Side-chain edits to a minibinder for a neutral zinc metallopeptidase

The target is a neutral zinc metallopeptidase from Alphaproteobacteria, possibly a single domain of it: MSALTSIAPSVDEMYLTAEKCFADLPEFMRKAAGDVRILVMDYAEDETLDEMQIDDALELTGLYVGIPLTLESVTNPSEYRPLVYLYRLPILFEWAARGDVTVEELVTHVFIHELGHHFGWSDEEMDAKLEEDD

The starting design is a helical minibinder of 94 residues: SEPARMAEAGRIKARIAVLVQVLQEFQEEGMSTLPRATAKDYLRVFKKKLRELSEVLPEVSYSGLDDEASALIADGAERHSIQDIIDLFSRALQ

Computed backbone of the complex, before any changes:
């Protein structure tokens, strides 16, 4: 029991994985993302789940908060912090359920998907970039 | 082969162990129960893992655990005890 309970990555370890993913992005993507912040936490807050009308917290593995770069306006720059949340426990749950990926691959997938909302990438573009990370 | 089956069983049990760890960490944050929808998701993944274990360890019976998981899924309770789910899952790791 105890030896098995030490195998799940911590919040800090997932943060480091996401930081590595960001650092490994092509330079033009890193420059476009700029001051995007990453926050890893165990679960989304109840208020967030309520606002998104999500009853099952395990369904929310990540969340982007901010306006896409293609829609950014000078009249609204100070009200939004570009922030990508990664939700550790939903991610671990999905990893356990799938069986076909590493935790690091799943974290990378979630991060790229949420960051793509910031860039305004299509689902097709995000899928192509995730395949390159495989 | 016997070594390959035991290695696969170990891998499957590691996934159950991570689910137990996730549930224990909810308890550390002060939660004692899960909403029905969340509990059902855990129980459904657990049943999937029990099926996988049965295929690689046909000499071991997981039907009792599977029946208990099914009963909890069918339960109309709005919330389910996290400790009850942990206790159920942990029995598969023995």
């Amino acid at each position: 029991m105890s030896a098995l309970t030490s195998i799940a990555p911590s919040v800090d370890e997932m943060y480091l994985t996401a930081e590595k993913c960001f650092a490994d992005l092509p330079e033009f993507m890193r420059k476009a993302a700029g001051d995007v912040r990453i926050l890893v936490m165990d679960y989304a807050e109840d208020e967030t789940l309520d606002e998104m009308q999500i009853d099952d917290a395990l369904e929310l593995t990540g969340l982007y908060v901010g306006i896409p770069l293609t829609l950014e306006s000078v009249t609204n720059p100070s009200e939004y912090r570009p922030l990508v949340y990664l939700y550790r426990l939903p991610i671990l749950f999905e990893w356990a359920a799938r069986g076909d990926v590493t935790v690091e691959e799943l974290v990378t997938h979630v991060f790229i998907h949420e960051l793509g909302h910031h860039f305004g990438w299509s689902d097709e573009e995000m899928d192509a970039k995730l395949e390159e990370d495989d | 082969s016997e070594p390959a089956r035991m290695a696969e069983a170990g891998r499957i049990k590691a996934r159950i162990a991570v689910l137990v760890q996730v549930l224990q960490e909810f308890q550390e944050e002060g939660m004692s129960t899960l909403p029905r929808a969340t509990a059902k998701d855990y129980l459904r993944v657990f049943k999937k893992k029990l099926r996988e274990l049965s295929e690689v360890l046909p000499e071991v019976s997981y039907s009792g655990l599977d029946d208990e998981a099914s009963a909890l899924i069918a339960d109309g309770a709005e919330r389910h005890s996290i400790q009850d789910i942990i206790d159920l899952f942990s029995r598969a790791l023995q």

The site centres on a helical stretch of the target that presents L89, L92, F93, W95, A96 and A97, with Y43 and L58 extending this largely nonpolar surface. Around it lie the target's charged D42, D56, R88 and R98 and a loop running from T5 to A8. The binder faces the site mainly with its first two helices.

All structures and outcomes here are computed rather than measured, with each effect resting on a model's assessment of the predicted interface. Each mutant is made from the best design so far, the incumbent, and compared with it.

1. As a variant of the starting design, R15Y is predicted to be a much weaker binder. In binder helix 1, R15 lies against the target's W95, A96 and G99 and forms a hydrogen bond to the W95 backbone. The tyrosine mutant cannot be placed reliably, so its contacts are unknown. A rigid ring probably cannot reproduce the reach and hydrogen bonding of arginine. The starting design remains the incumbent.

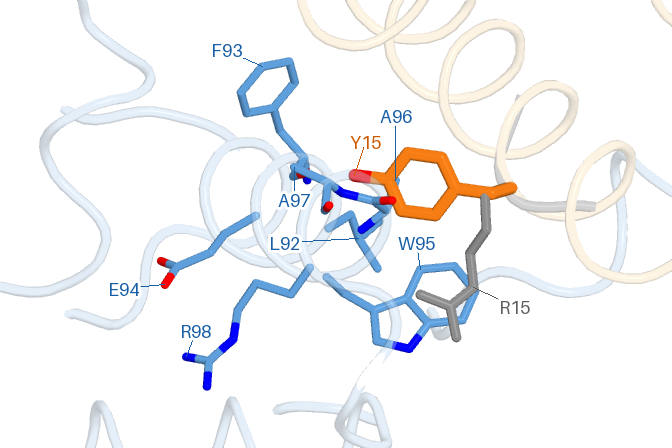
R15Y is overlaid on the earlier pose, with the old side chain in gray, the new one in orange and target residues, including W95, A96 and A97, in blue. Throughout, dashed lines are the polar contacts of just the one model drawn; the discussion ignores those that don't recur across predictions.

2. The predicted effect of Y42F is favorable for binding. Both rings at this helix 2 position rest against the target's L58 and F93. Elsewhere, binder V18 gains contact with target A96, and binder E25 with target L89. The edit removes only a hydroxyl, which suggests that this nonpolar patch prefers a ring with no polar group to bury. The Y42F mutant becomes the incumbent.

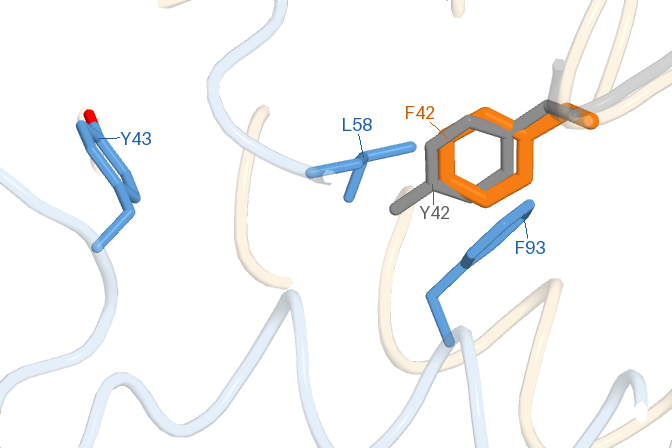
Y42F is shown with target residues Y43, L58 and F93.

3. For this binder, Q21T is expected to hinder binding. Q21, in helix 1, only grazes the target's S6, A8 and R88, and threonine keeps no consistent contact at all. The longer glutamine may be useful because its amide can reach the target's loop, where a short, branched side chain falls short. Q21 is retained.

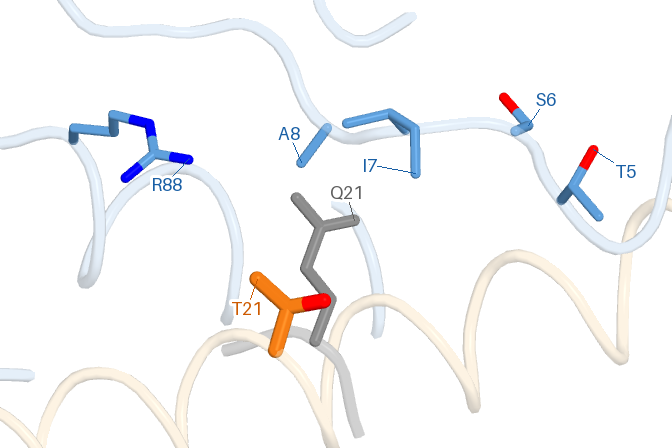
Q21T is shown beside the target's T5 to A8 loop and R88.

4. As a result of F26Y, predicted affinity decreases sharply. Either ring at this helix 1 position meets the target's Y43, L58 and L89, although the mutant loses the contact between binder V18 and target A96. The unchanged local partners do not explain so large a drop. One possibility is that the added hydroxyl is shielded from water without finding a hydrogen bond in return. F26 stays.

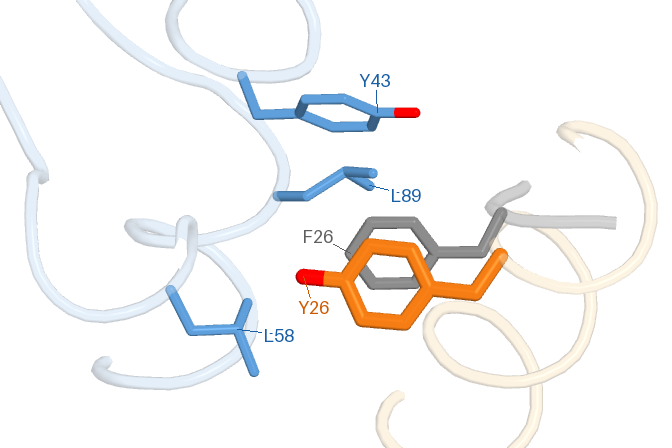
F26Y is shown among target residues Y43, L58 and L89.

5. The T38K mutant is modelled as a weaker binder than the incumbent. T38, in helix 2, hydrogen-bonds to target D56 and touches target L58. Lysine lies against D56 and forms a salt bridge with it, but gives up L58, while binder V18 and V22 lose their contacts with target A96 and L92, respectively. The new charge pair apparently fails to repay the lost nonpolar packing, and the edit is dropped.

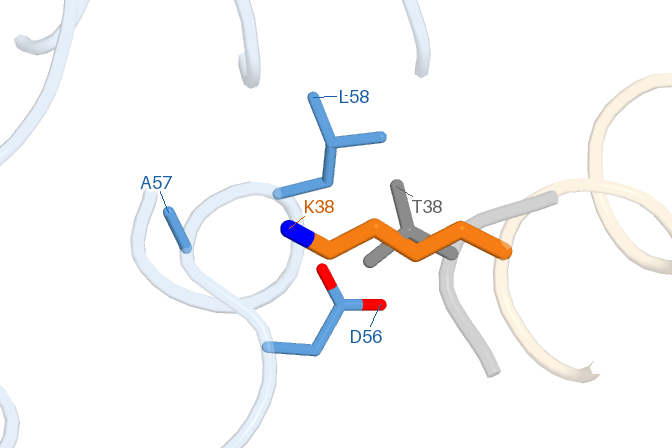
T38K is shown with target residues D56, A57 and L58.

6. The computed effect of V45W is strongly unfavorable for binding. V45, in helix 2, sits against the target's F93 and A97, whereas the tryptophan mutant yields no dependable model of the complex. Valine probably fills a narrow space between the two proteins that cannot accept an indole ring. The incumbent keeps V45.

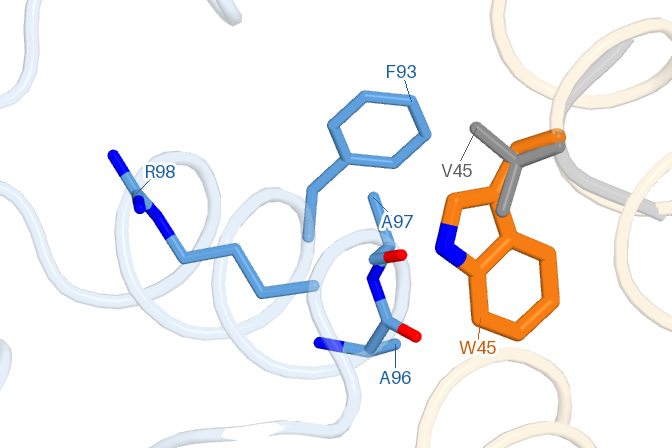
V45W is overlaid on the earlier pose near target residues F93, A96, A97 and R98.

7. In this incumbent, D41E is predicted to hinder binding severely. D41, in helix 2, contacts target F93 and lies near the similarly charged target D56. Glutamate loses the F93 contact and comes close to both D56 and E59 of the target. In this pose, the extra methylene seems to carry the negative charge further into an acidic region. The edit is not kept.

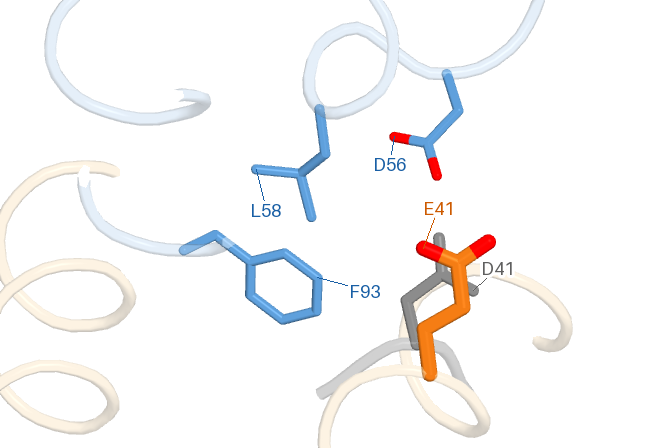
D41E is shown with target residues D56, L58 and F93.

8. With K49I, predicted affinity increases. K49, in helix 2, lies against target A97 and hydrogen-bonds to the backbone of target A96 and A97, while isoleucine merely brushes A96. Binder R15 also moves its hydrogen bond from the backbone of target W95 to that of A96, and binder V18 loses its contact with A96. These contacts do not readily explain the gain, though removing lysine may let the arginine settle more favorably. The incumbent is now Y42F+K49I.

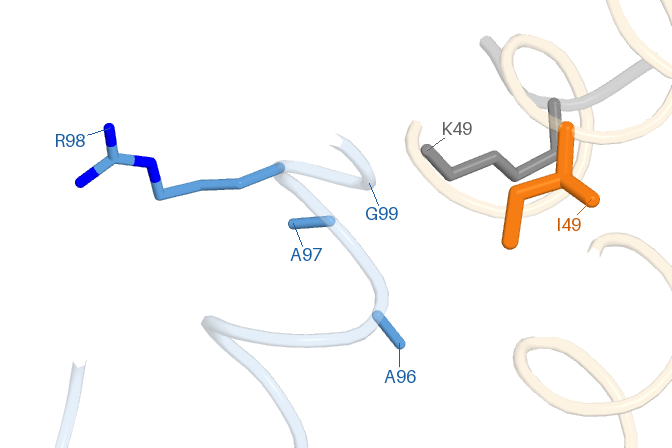
K49I is shown beside target residues A96 to G99.

9. As a variant of the new incumbent, V18F is predicted to bind far more weakly. V18, in helix 1, nestles against the target's L92 and W95. With phenylalanine, no trustworthy bound arrangement emerges. A plausible reading is that the ring is too bulky for a position where the helices approach closely. V18 is retained.

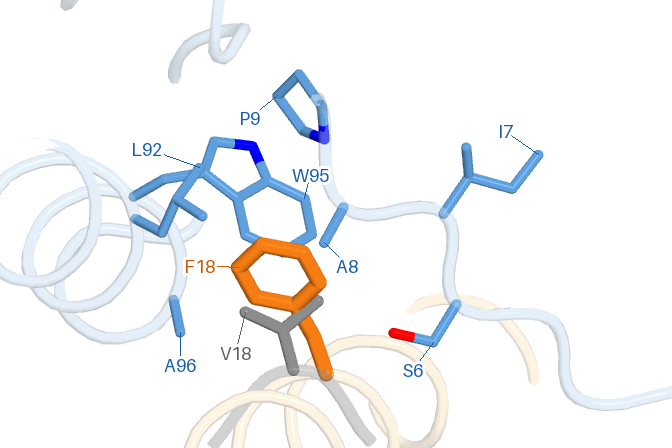
V18F is overlaid on the earlier pose with target residues S6 to P9, L92, W95 and A96.

10. The modelled effect of T38I is roughly neutral for binding. Threonine's hydrogen bond to target D56 gives way to simple contact between isoleucine and the same residue. Since the isoleucine side chain cannot form that bond, the result suggests that the bond contributes little on balance, or that packing can replace it. The incumbent is unchanged.

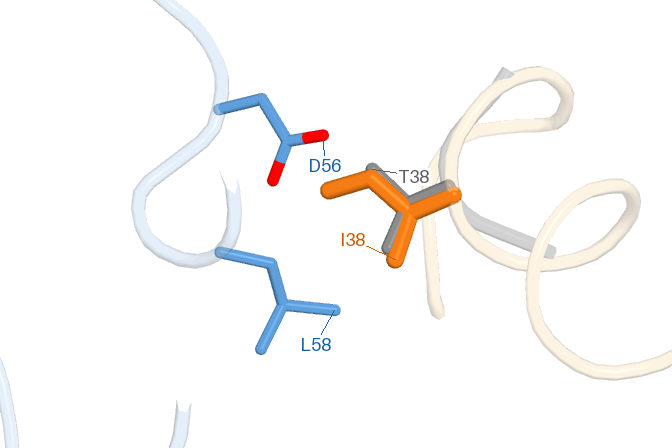
T38I is shown with target residues D56 and L58.

11. For the binder that now carries K49I, D41E is predicted to be about binding-neutral. Aspartate again lies near the negative charge of target D56, while glutamate makes only glancing contact with target D56 and F93. The approach to target E59 seen in mutant 7 is absent, and here the aspartate has no firm F93 contact to lose. Either difference may explain why the same edit fares differently in the two backgrounds. D41 stays.

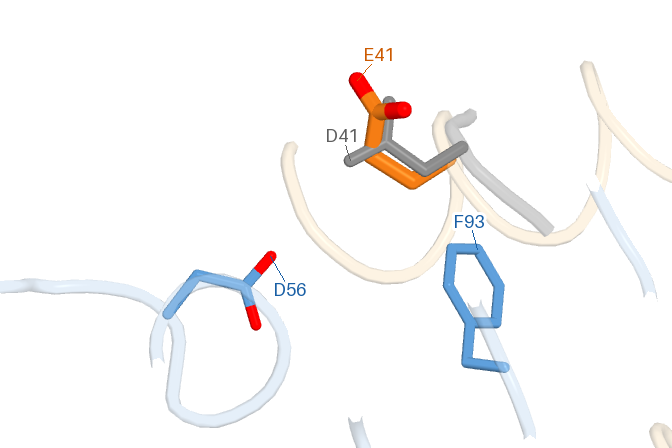
D41E is shown with target residues D56 and F93.

12. As a result of V45F, computed affinity falls steeply. The incumbent's valine still contacts the target's F93 and A97, but the mutant has no reliable placement on the target. Together with V45W, this points to a size limit at binder position 45. An aromatic neighbor on the target does not guarantee room for another ring. The edit is discarded.

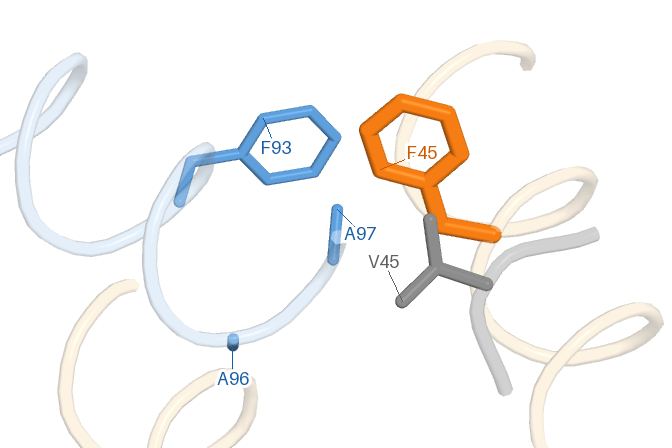
V45F is overlaid on the earlier pose near target residues F93, A96 and A97.

13. The T38N mutant is expected to be about as effective a binder as the incumbent. Asparagine preserves the hydrogen bond that threonine makes to target D56. Since isoleucine does about as well without it, binder position 38 appears to tolerate modest side chains of either polarity, although the long, charged lysine fares worse in an earlier background. T38 is kept.

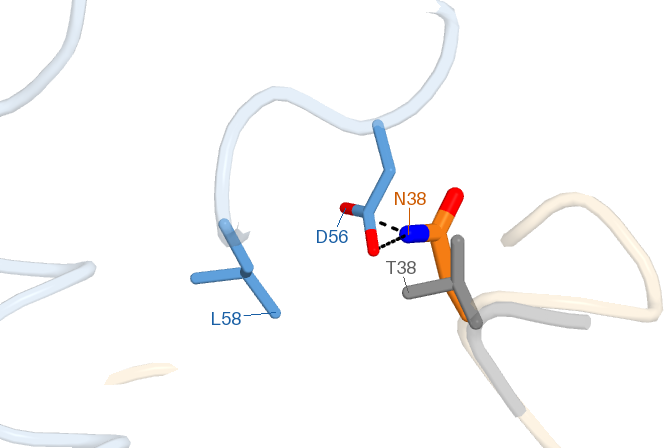
T38N is shown with target residues D56 and L58.

14. The predicted effect of R15M is strongly unfavorable for binding. In the incumbent, R15 runs along the target's W95, A96 and G99 and donates a hydrogen bond to the A96 backbone. How the methionine mutant would sit on the target is uncertain. Methionine is long and flexible but has no charged, hydrogen-donating tip, so length alone seems insufficient here. R15 remains.

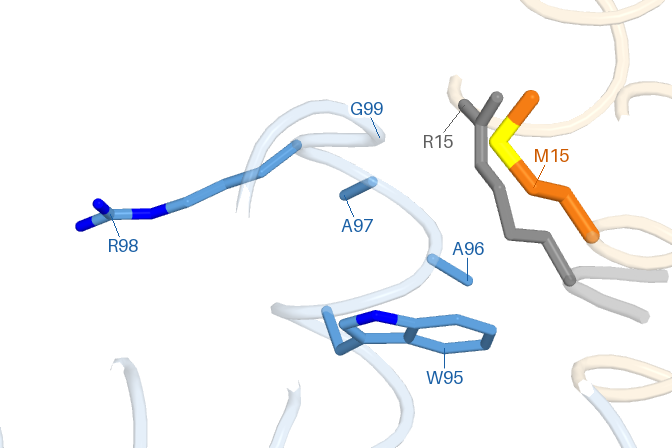
R15M is overlaid on the earlier pose beside target residues W95 to G99.

15. For this binder, R15V is computed to hinder binding greatly. Valine still touches the target's W95 and A96, but loses both the contact with target G99 and the backbone hydrogen bond. Aromatic, flexible and branched replacements all fare badly, which suggests that the position needs arginine's combination of reach and a polar tip suited to the carbonyls at the end of the target helix. The incumbent stands.

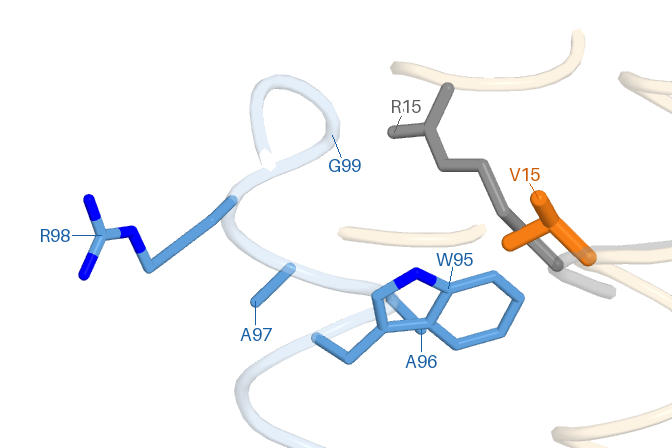
R15V is shown beside target residues W95 to G99.

16. As a result of V22M, predicted affinity increases. V22, in helix 1, contacts only target L89, whereas methionine spans the target's L89, L92 and F93. Binder V18 also gains contact with target A8. The longer, unbranched side chain probably fills nonpolar space that valine leaves open. This edit is carried forward.

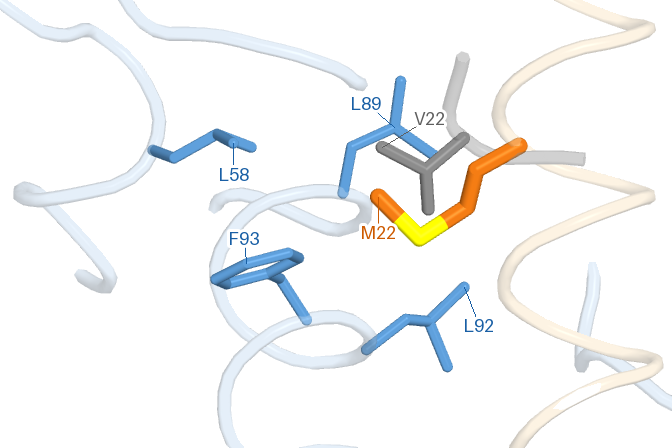
V22M is shown with target residues L58, L89, L92 and F93.

The best design of the series is V22M+Y42F+K49I, which has a confidently modelled interface and is predicted to bind far better than the start: SEPARMAEAGRIKARIAVLVQMLQEFQEEGMSTLPRATAKDFLRVFKKILRELSEVLPEVSYSGLDDEASALIADGAERHSIQDIIDLFSRALQ

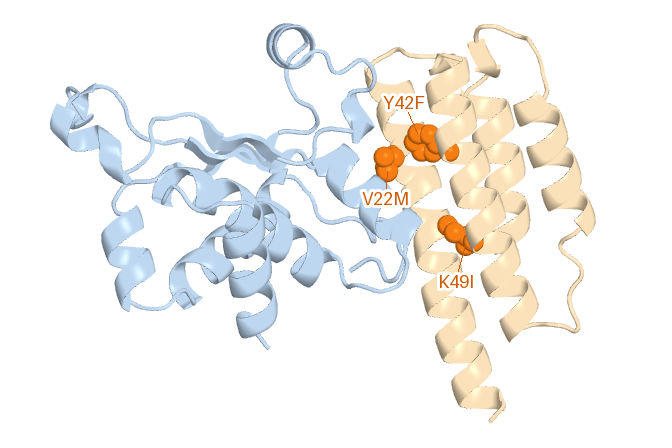
The final complex is shown with the target in pale blue, the binder in pale orange and the side chains changed by V22M+Y42F+K49I as orange spheres.

The predictions favor a binder that covers the target's nonpolar helix face with side chains of well-matched size. Binder position 22 benefits from a flexible methionine reaching across target L89, L92 and F93, alongside binder L19, which is not varied and rests on target F93 and A96. Binder positions 26 and 42 both prefer phenylalanine to tyrosine. Positions 18 and 45 favor compact valine, and the aromatic replacements tried there carry large predicted penalties.

Around this core, the predictions favor long polar side chains at two binder positions: R15, which bonds to the backbone of target A96, and Q21, which in the final model bonds to target S6 and the backbone of I7 and A8. Binder E25 pairs with target R88, and binder K48 bonds to the backbone of target A97 and R98, though neither is tested by an edit. At binder position 49 isoleucine is preferred to lysine, while position 38 accepts threonine, isoleucine or asparagine.

The changes to avoid in the binder are loss of R15, shortening of Q21, ring hydroxyls at 26 and 42, aromatic bulk at 18 and 45, and lysine at 38. Glutamate at 41, near the target's acidic residues, is at best neutral for predicted binding.